A tryptophan, with its broad, flat indole ring, sits in one of the helices of this target, a winged helix-turn-helix transcriptional regulator from Streptomyces. The binder was an antibody Fv, numbered here sequentially along each chain. Every structure and outcome below came from computation, not from measurement.

Target: MTRSRAGDPDVCGVTAAVAVIDGKWKTALLWLLEAGPRRPGELRRELPGLSEKVLTATLREMAGDGLVEREVFDVLPLKTVYSLTPFGRELSEALAPLADWGHRRLEVLAAARRSS

Starting design: VH: EVQLVESGGGLVQPGGSLRLSCAASGFSVSGYVMHWVRQAPGKGLEWVAYISLYFSITSYADSVKGRFTISADTSKNTAYLQMNSLRAEDTAVYYCARGSLFTPLRLVYWGQGTLVTVSS VL: DIQMTQSPSSLSASVGDRVTITCRASQSIDSLLAWYQQKPGKAPKLLIYSASKLQSGVPSRFSGSRSGTDFTLTISSLQPEDFATYYCQQTYSTPPTFGQGTKVEIK

Co-folded model of the target and the binder:
């Protein structure tokens, strides 16, 4: 069988993970959705400078990566809510120790600046 | 070693005010989510509030909204709970707890608590 | 707000017994449920997060499981140090509400 395998053999798991969080707003949106489901207006109020067009595009990208899901409720006025998928919450879980490492690195830099 | 030490509890009359402090060591409060959780005598746990300095976001339980204010001071590495218009039902041990930026509601580290008693 | 209902409110058991505590959510919370242990005069201690994941440093006799909106904490072989009150907490959304607690007494 002659086969072209889908996917790039240079793409590693770390590279793939960085790619799905790469962008100005994605980690902030992950954080907000960790604290529960949100409507688009709620997300914009919490993130000054995030336009409706950019929010919509970013959430579409995150949904395409399996990180978020959109639910439309049968109420008036019509209500759309975003939440993290189980896969998106796995990503947040994986980010926690990385954030802890980064915060320790910031303390090392702050200590070095104080002693100079 | 992560440590949280609460202070500022005491006896106060209804309608009074009190400010609780949570002194943190072993981490910077600016990189985490700081919580207050209270426990009335002989009762269960009740979440009160959290703050994320990184995102500039606060959140409060409905029972305290408008009366309590959570804040933090990075220069002192301390979180605060300003409690105004205190009522008898606010009598509790108040715990400070820490959540991670990306798991903000998972409370791994807790202080030992400070008792607030609201009575005439 | 999401209500968390624990049962039983208390129980007595002997060292070596298998103990089961349940917690029911008033709506779907996915697997976003934590279990805490609290001993008298002490702060709560996280045991289980995400319904079934064991916190670092917690003995393997503790386990958690989920069936729909019903969550279970199991202690496979009760030890003397396990007498405490156990709380569930939903971590799905704010306010992150707690169950009312289950007191475990060692006979």
């Amino acid at each position: 069988m002659t086969r072209s395998r889908a996917g790039d053999p240079d793409v590693c798991g770390v590279t793939a993970a960085v790619a799905v969080i790469d962008g100005k707003w994605k980690t902030a949106l992950l954080w907000l959705l960790e604290a529960g489901p949100r409507r688009p207006g709620e997300l914009r109020r919490e993130l000054p400078g995030l336009s409706e067009k950019v929010l919509t595009a970013t959430l579409r990208e995150m949904a395409g990566d399996g990180l978020v899901e959109r639910e439309v409720f049968d109420v008036l006025p019509l209500k759309t809510v975003y939440s993290l998928t189980p896969f998106g919450r796995e990503l947040s879980e994986a980010l926690a120790p990385l954030a802890d490492w980064g915060h320790r690195r910031l303390e090392v830099l702050a200590a070095a600046r104080r002693s100079s | 070693e992560v440590q949280l030490v609460e202070s500022g509890g005491g006896l106060v009359q209804p309608g009074g005010s009190l400010r609780l402090s949570c002194a943190a060591s072993g981490f910077s409060v600016s990189g985490y989510v700081m919580h207050w959780v209270r426990q009335a005598p002989g009762k269960g746990l009740e979440w009160v509030a959290y703050i994320s300095l990184y995102f500039s976001i606060t959140s409060y339980a409905d029972s305290v909204k408008g009366r309590f204010t959570i804040s933090a001071d990075t220069s002192k590495n301390t979180a605060y709970l300003q409690m105004n218009s205190l009522r008898a039902e606010d009598t509790a041990v108040y715990y400070c707890a820490r959540g991670s930026l990306f798991t903000p509601l998972r409370l791994v580290y807790w202080g030992q608590g400070t008792l607030v008693t609201v009575s005439s | 707000d999401i209500q968390m209902t624990q049962s039983p409110s208390s129980l007595s058991a002997s060292v070596g017994d298998r103990v089961t505590i349940t917690c029911r959510a008033s709506q779907s919370i996915d697997s976003l449920l934590a279990w805490y242990q609290q001993k008298p005069g002490k702060a709560p201690k996280l045991l289980i997060y995400s319904a079934s994941k064991l916190q670092s440093g917690v003995p393997s006799r503790f386990s958690g499981s989920r069936s729909g909106t019903d969550f279970t904490l199991t202690i496979s072989s009760l030890q003397p140090e396990d007498f405490a009150t156990y709380y569930c907490q939903q971590t799905y959304s704010t306010p992150p509400t707690f169950g009312q607690g289950t007191k475990v007494e060692i006979k």

The starting design, which could not be placed reliably on the target, served as the first lead.

## Candidate 1

With heavy T103→N + light L32→Y, binding was predicted to be poorer. The mutations put an amide in CDR-H3 and a larger, aromatic side chain in CDR-L1. Neither design had a dependable binding mode, so contacts could not explain the loss, and the starting design stayed.

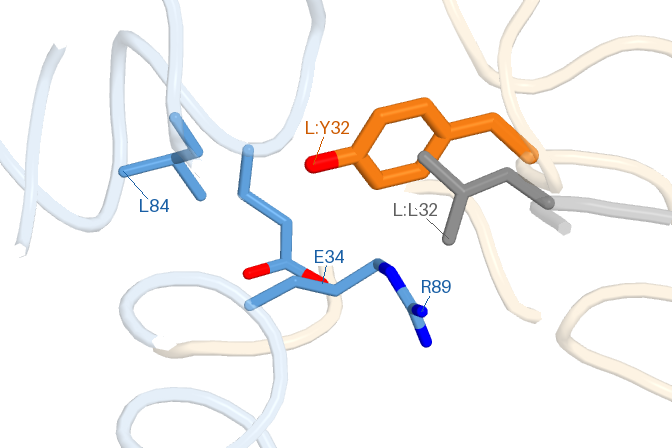
Light L32→Y is shown with target E34, L84 and R89, with the old side chain gray, the new one orange and target residues blue. Only one of the repeated predictions is pictured each time, with dashes for its possible hydrogen bonds; only those that persist from model to model count as bonds in the text.

## Candidate 2

Heavy F102→Y + heavy L105→A lowered predicted affinity. Both lay in CDR-H3, one adding a hydroxyl to a ring and the other trimming a hydrophobic side chain. The placement remained uncertain, neither mutation could be singled out, and both were dropped.

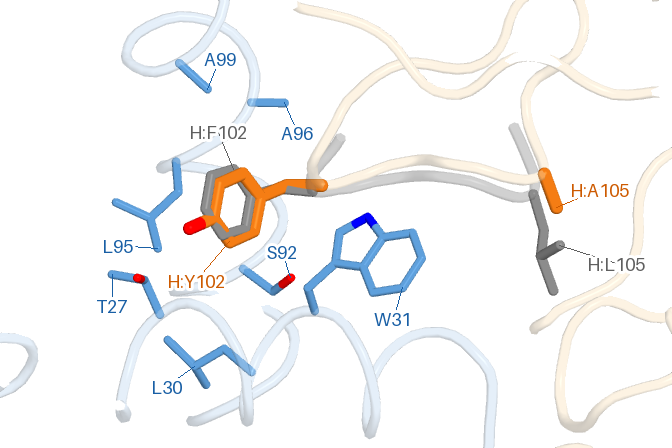
Heavy F102→Y + heavy L105→A are shown with target residues including T27, L30, W31 and L95.

## Candidate 3

In terms of predicted binding, light S93→Q was an improvement over the current lead. The Fv now settled into a defined position, with this CDR-L3 glutamine brushing target A35, G36 and P37, where a helix gives way to a loop. Its longer reach may have helped, though such faint contact hardly explained the gain. This became the current lead.

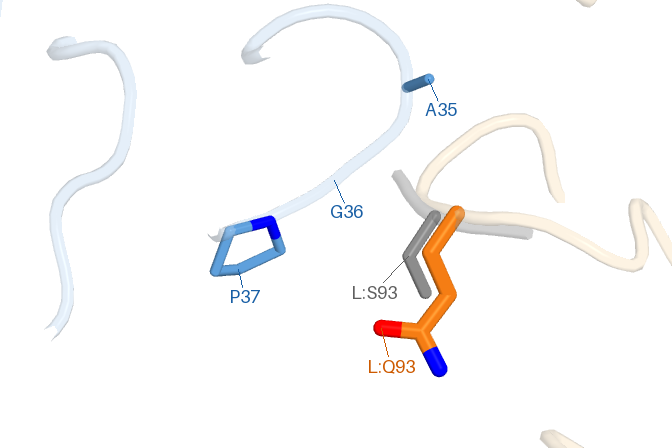
Light S93→Q is shown with target A35, G36 and P37.

## Candidate 4

Heavy S28→N + heavy F102→Y left modelled affinity about where it was. In CDR-H1, heavy S28 had hydrogen-bonded to target E107 through its backbone, and the asparagine both bonded to and rested against that glutamate. Heavy F102 lay among target T27, L30, S92, L95 and A99. Tyrosine kept those contacts, reached target W31 and hydrogen-bonded to the T27 backbone. The cost of taking a hydroxyl out of water may have offset the new bond. Neither mutation was kept.

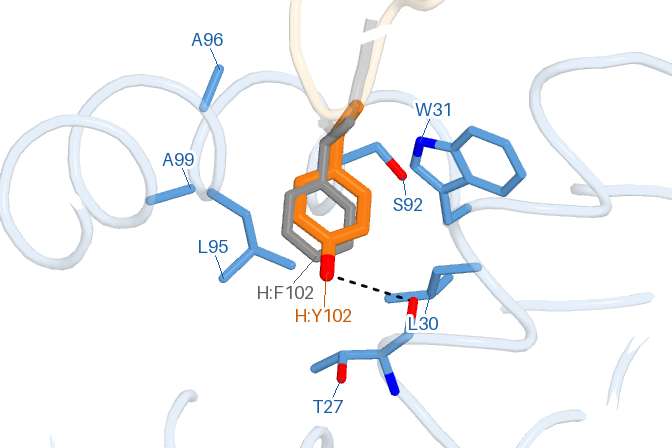
Heavy F102→Y is shown with target residues including T27, L30, W31, S92, L95 and A99.

## Candidate 5

The heavy L101→V + heavy L105→Y variant was expected to bind less tightly than the current lead. In CDR-H3, heavy L101 had leaned on target W31 and made a backbone hydrogen bond to it, while heavy L105 only grazed target A35. With one side chain shortened and the other enlarged, the binding mode became uncertain, and the pair was discarded.

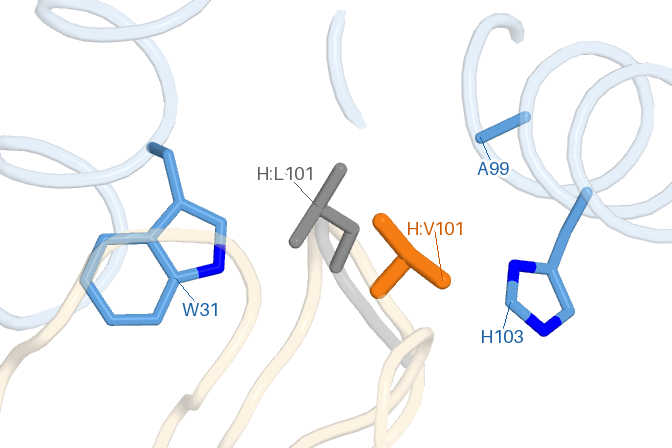
Heavy L101→V is shown with target W31, A99 and H103.

## Candidate 6

Engineered into the current lead alone, heavy L101→V preserved predicted binding. Valine retained both the backbone hydrogen bond and the contact with target W31, so a smaller hydrophobic residue seemed sufficient. That pointed to heavy L105→Y, alone or in combination, as the cause of the previous loss. The lead was unchanged.

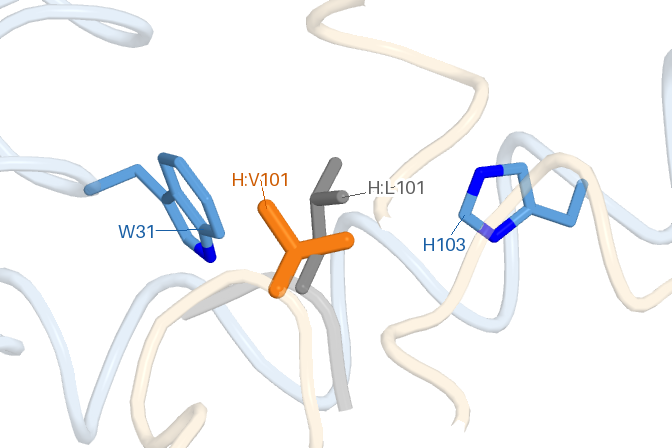
Heavy L101→V is shown with target W31 and H103.

## Candidate 7

With heavy F102→P, binding was predicted to be far poorer. The phenyl ring had occupied the largely nonpolar patch around target L30, L95 and A99, and without it no reliable placement emerged. Proline offers much less surface and constrains the backbone, so it probably left the patch unfilled, distorted CDR-H3, or both. Phenylalanine stayed.

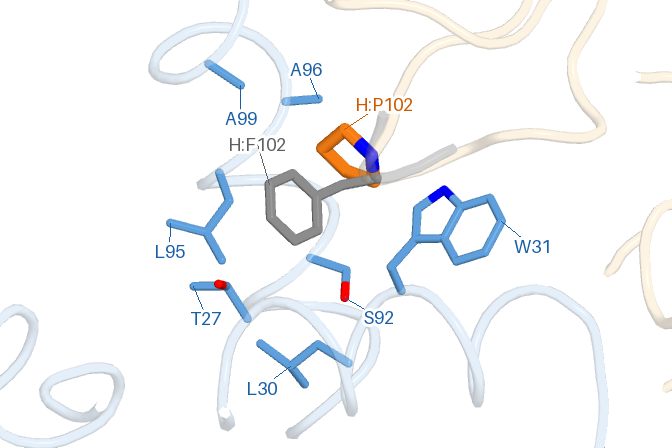
Heavy F102→P is laid onto the earlier design's pose, with target residues including T27, L30, L95 and A99.

## Candidate 8

Light Y92→I lowered predicted affinity. This CDR-L3 tyrosine had lain against target P37, with a hydrogen bond between its backbone and that of target G36. The variant lost its defined position and was set aside. Isoleucine branches close to the backbone and may have fitted poorly beside the target's loop.

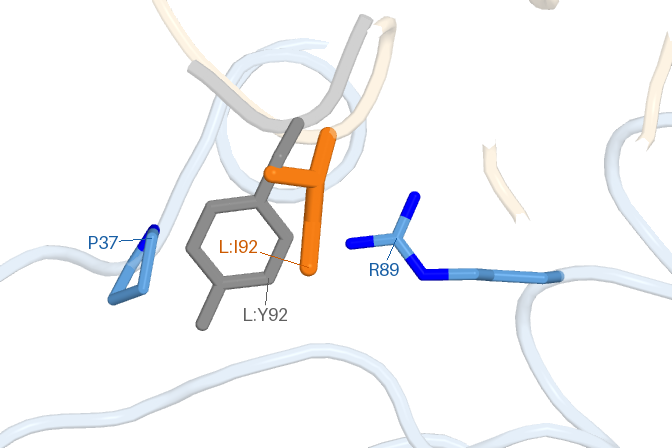
Light Y92→I is shown with target P37 and R89.

## Candidate 9

For predicted binding, heavy S28→L was neither a gain nor a loss. The backbone hydrogen bond to target E107 disappeared, and leucine settled against target H103 instead. Having accepted both polar and nonpolar replacements, this position looked permissive. The lead kept its serine.

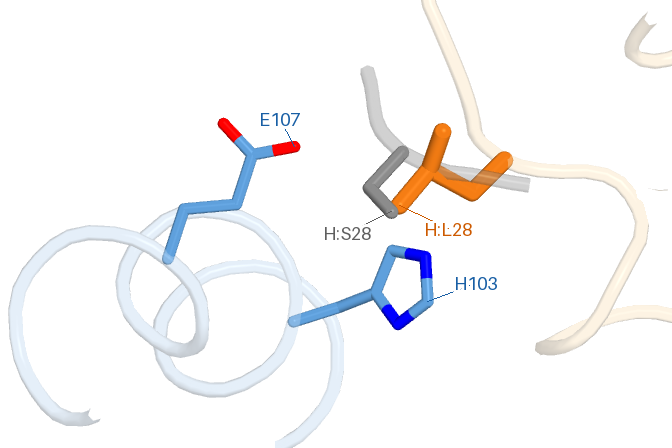
Heavy S28→L is shown with target H103 and E107.

## Candidate 10

Heavy R106→Y + light Y49→A compromised modelled affinity. Heavy R106, in CDR-H3, had formed a salt bridge with target E93, which the framework residue light Y49 just reached. The variant had no dependable binding mode and was dropped. Losing the charge pair was a plausible cause, but removing the framework ring could also have mattered.

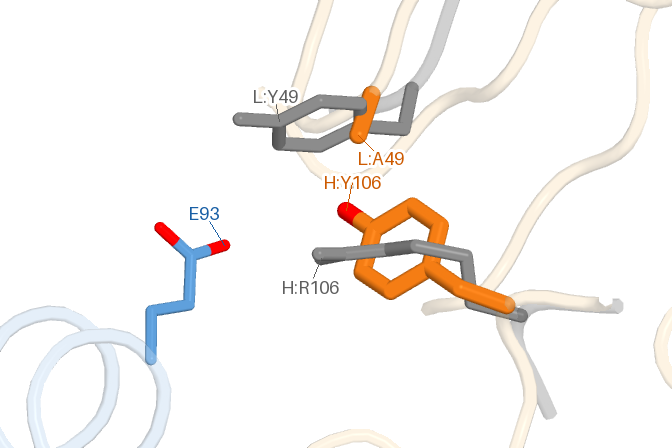
Heavy R106→Y + light Y49→A are shown with target E93.

## Candidate 11

The heavy G31→V + heavy R106→K variant was expected to bind less tightly than the current lead. Heavy G31, in CDR-H1, had skimmed target H103, and heavy R106 had paired with target E93. The placement became uncertain even though lysine kept the positive charge. Valine may have crowded the target helix, or lysine may have lacked arginine's reach and hydrogen-bonding geometry. Neither was kept.

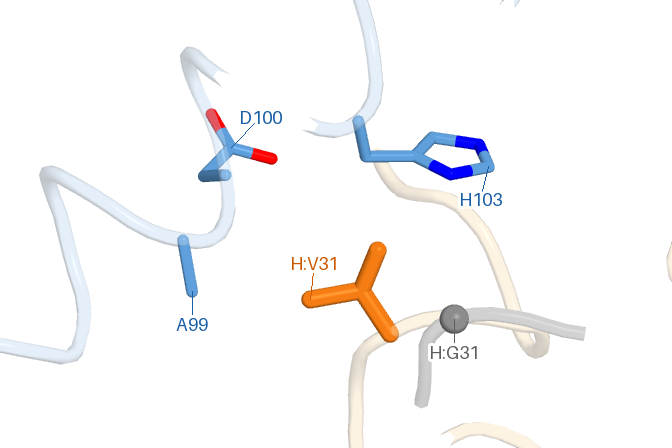
Heavy G31→V is shown with target A99, D100 and H103.

## Candidate 12

Engineered into the current lead, heavy S28→N + heavy P104→R left predicted binding about level. The asparagine again hydrogen-bonded to target E107. In CDR-H3, proline had rested against target W31 and E34. Arginine stayed against W31, bonded to its backbone, touched target A35 and formed a salt bridge with E34, while heavy T103 gained contact with target E93. However, the arginine also came close to target R38, and repulsion may have cancelled the benefit. The lead was unchanged.

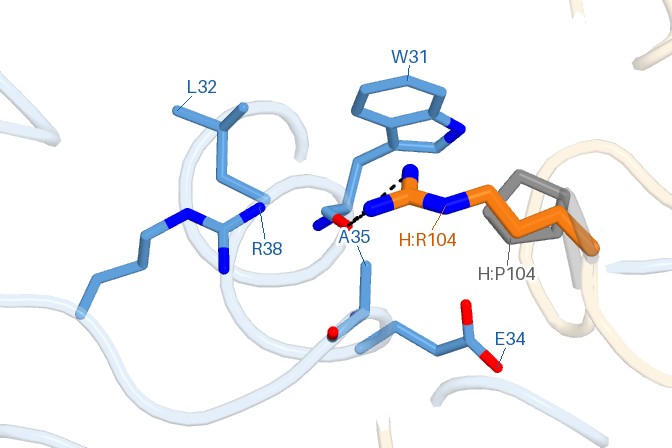
Heavy P104→R is shown with target W31, L32, E34, A35 and R38.

## Candidate 13

With heavy L101→F + heavy P104→K, binding was predicted to be far better. Phenylalanine kept leucine's backbone hydrogen bond and contact with target W31, and extended to target A99, which heavy F102 gave up. Lysine lay along W31 as proline had, but also bonded to its backbone and engaged target E34 through both a salt bridge and a backbone hydrogen bond. Heavy T103 gained a backbone bond to E34 and contact with target E93, and heavy F55 reached target L47.

Unlike arginine, lysine showed no close approach to target R38, which may have let the charge pair pay off. The larger ring could equally have contributed, and neither mutation was tested alone. Both entered the current lead.

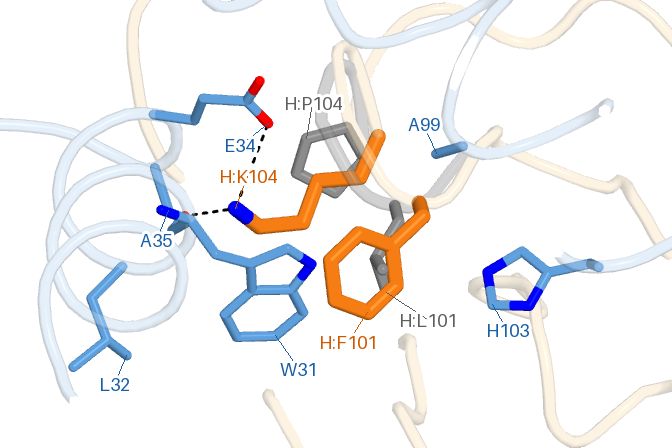
Heavy L101→F + heavy P104→K are shown with target residues including W31, E34 and A99.

## Candidate 14

Heavy S52→K sharply lowered predicted affinity. The small CDR-H2 serine had sat directly against target W31, and with lysine the Fv could no longer be placed reliably. There was probably no room for a long, charged side chain beside the indole. Serine stayed.

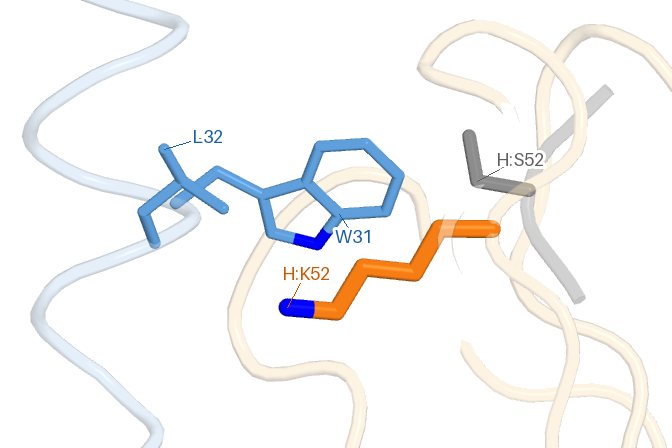
Heavy S52→K is shown with target W31 and L32.

## Candidate 15

In terms of predicted binding, light L32→D + light Y92→Q was on a par with the current lead. Aspartate kept leucine's contact with target R89 and added a salt bridge. Light Y92 by now lay against target P37 and R89; glutamine lost that packing but retained the backbone hydrogen bond to R89. A gain and a loss may have balanced, or both may have mattered little. Neither was carried forward.

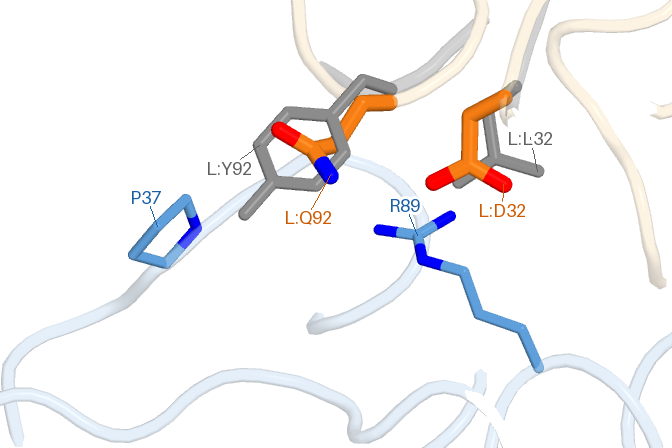
Light L32→D + light Y92→Q are shown with target P37 and R89.

## Candidate 16

Heavy F55→Y + heavy G99→S boosted modelled affinity. In CDR-H2, tyrosine kept phenylalanine's contacts with target A28 and W31 but lost target L47. Heavy position 99 made no lasting target contact with either residue, so any effect of serine was presumably indirect, perhaps by steadying CDR-H3. Light T94 gained contact with target A35, while heavy S28 left target E107 and heavy F101 left target A99. These shifts did not clearly explain the gain. Both mutations were kept.

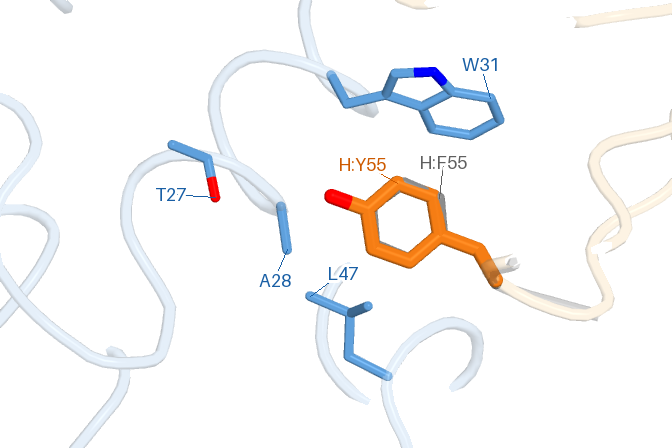
Heavy F55→Y is shown with target T27, A28, W31 and L47.

## What the predictions favored

The best design overall carried light S93→Q + heavy L101→F + heavy P104→K + heavy F55→Y + heavy G99→S. It had a confidently modelled interface and was predicted to bind far better than the start.

Final design: VH: EVQLVESGGGLVQPGGSLRLSCAASGFSVSGYVMHWVRQAPGKGLEWVAYISLYYSITSYADSVKGRFTISADTSKNTAYLQMNSLRAEDTAVYYCARSSFFTKLRLVYWGQGTLVTVSS VL: DIQMTQSPSSLSASVGDRVTITCRASQSIDSLLAWYQQKPGKAPKLLIYSASKLQSGVPSRFSGSRSGTDFTLTISSLQPEDFATYYCQQTYQTPPTFGQGTKVEIK

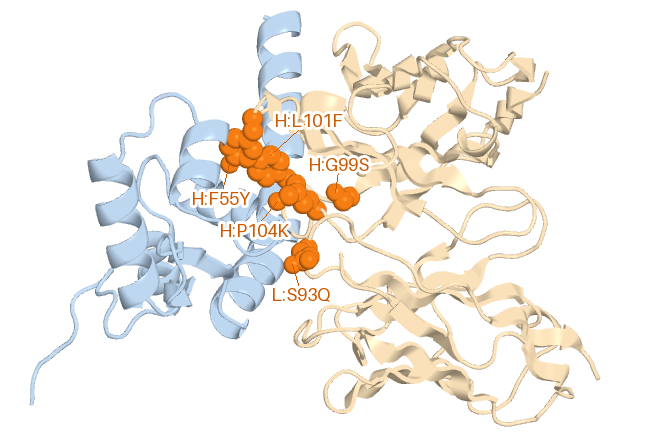
The final complex is shown with the target pale blue, the binder pale orange and the side chains that differ from the start as orange spheres.

Target W31 was the centre of the interface, surrounded by heavy V33, Y50, S52, Y55, I57, F101, F102 and K104. The predictions favored aromatic and aliphatic surfaces around it, a small residue at heavy 52, and an aromatic ring at heavy 102 for the patch by target L30 and L95. They also favored positive partners for the target's glutamates: heavy K104 for E34 and heavy R106 for E93. The light chain covered target A35, P37 and R89 through L32, Y92 and T94, partly by backbone hydrogen bonds. Heavy 28 was tolerant.

The clearest things to avoid were proline at heavy 102, lysine at heavy 52 and isoleucine at light 92. Replacing heavy G31, L105 or R106 also went with weaker predicted binding, though only in paired mutations, and positive charge near target R38 called for caution. New hydrogen bonds and salt bridges did not by themselves ensure a predicted gain.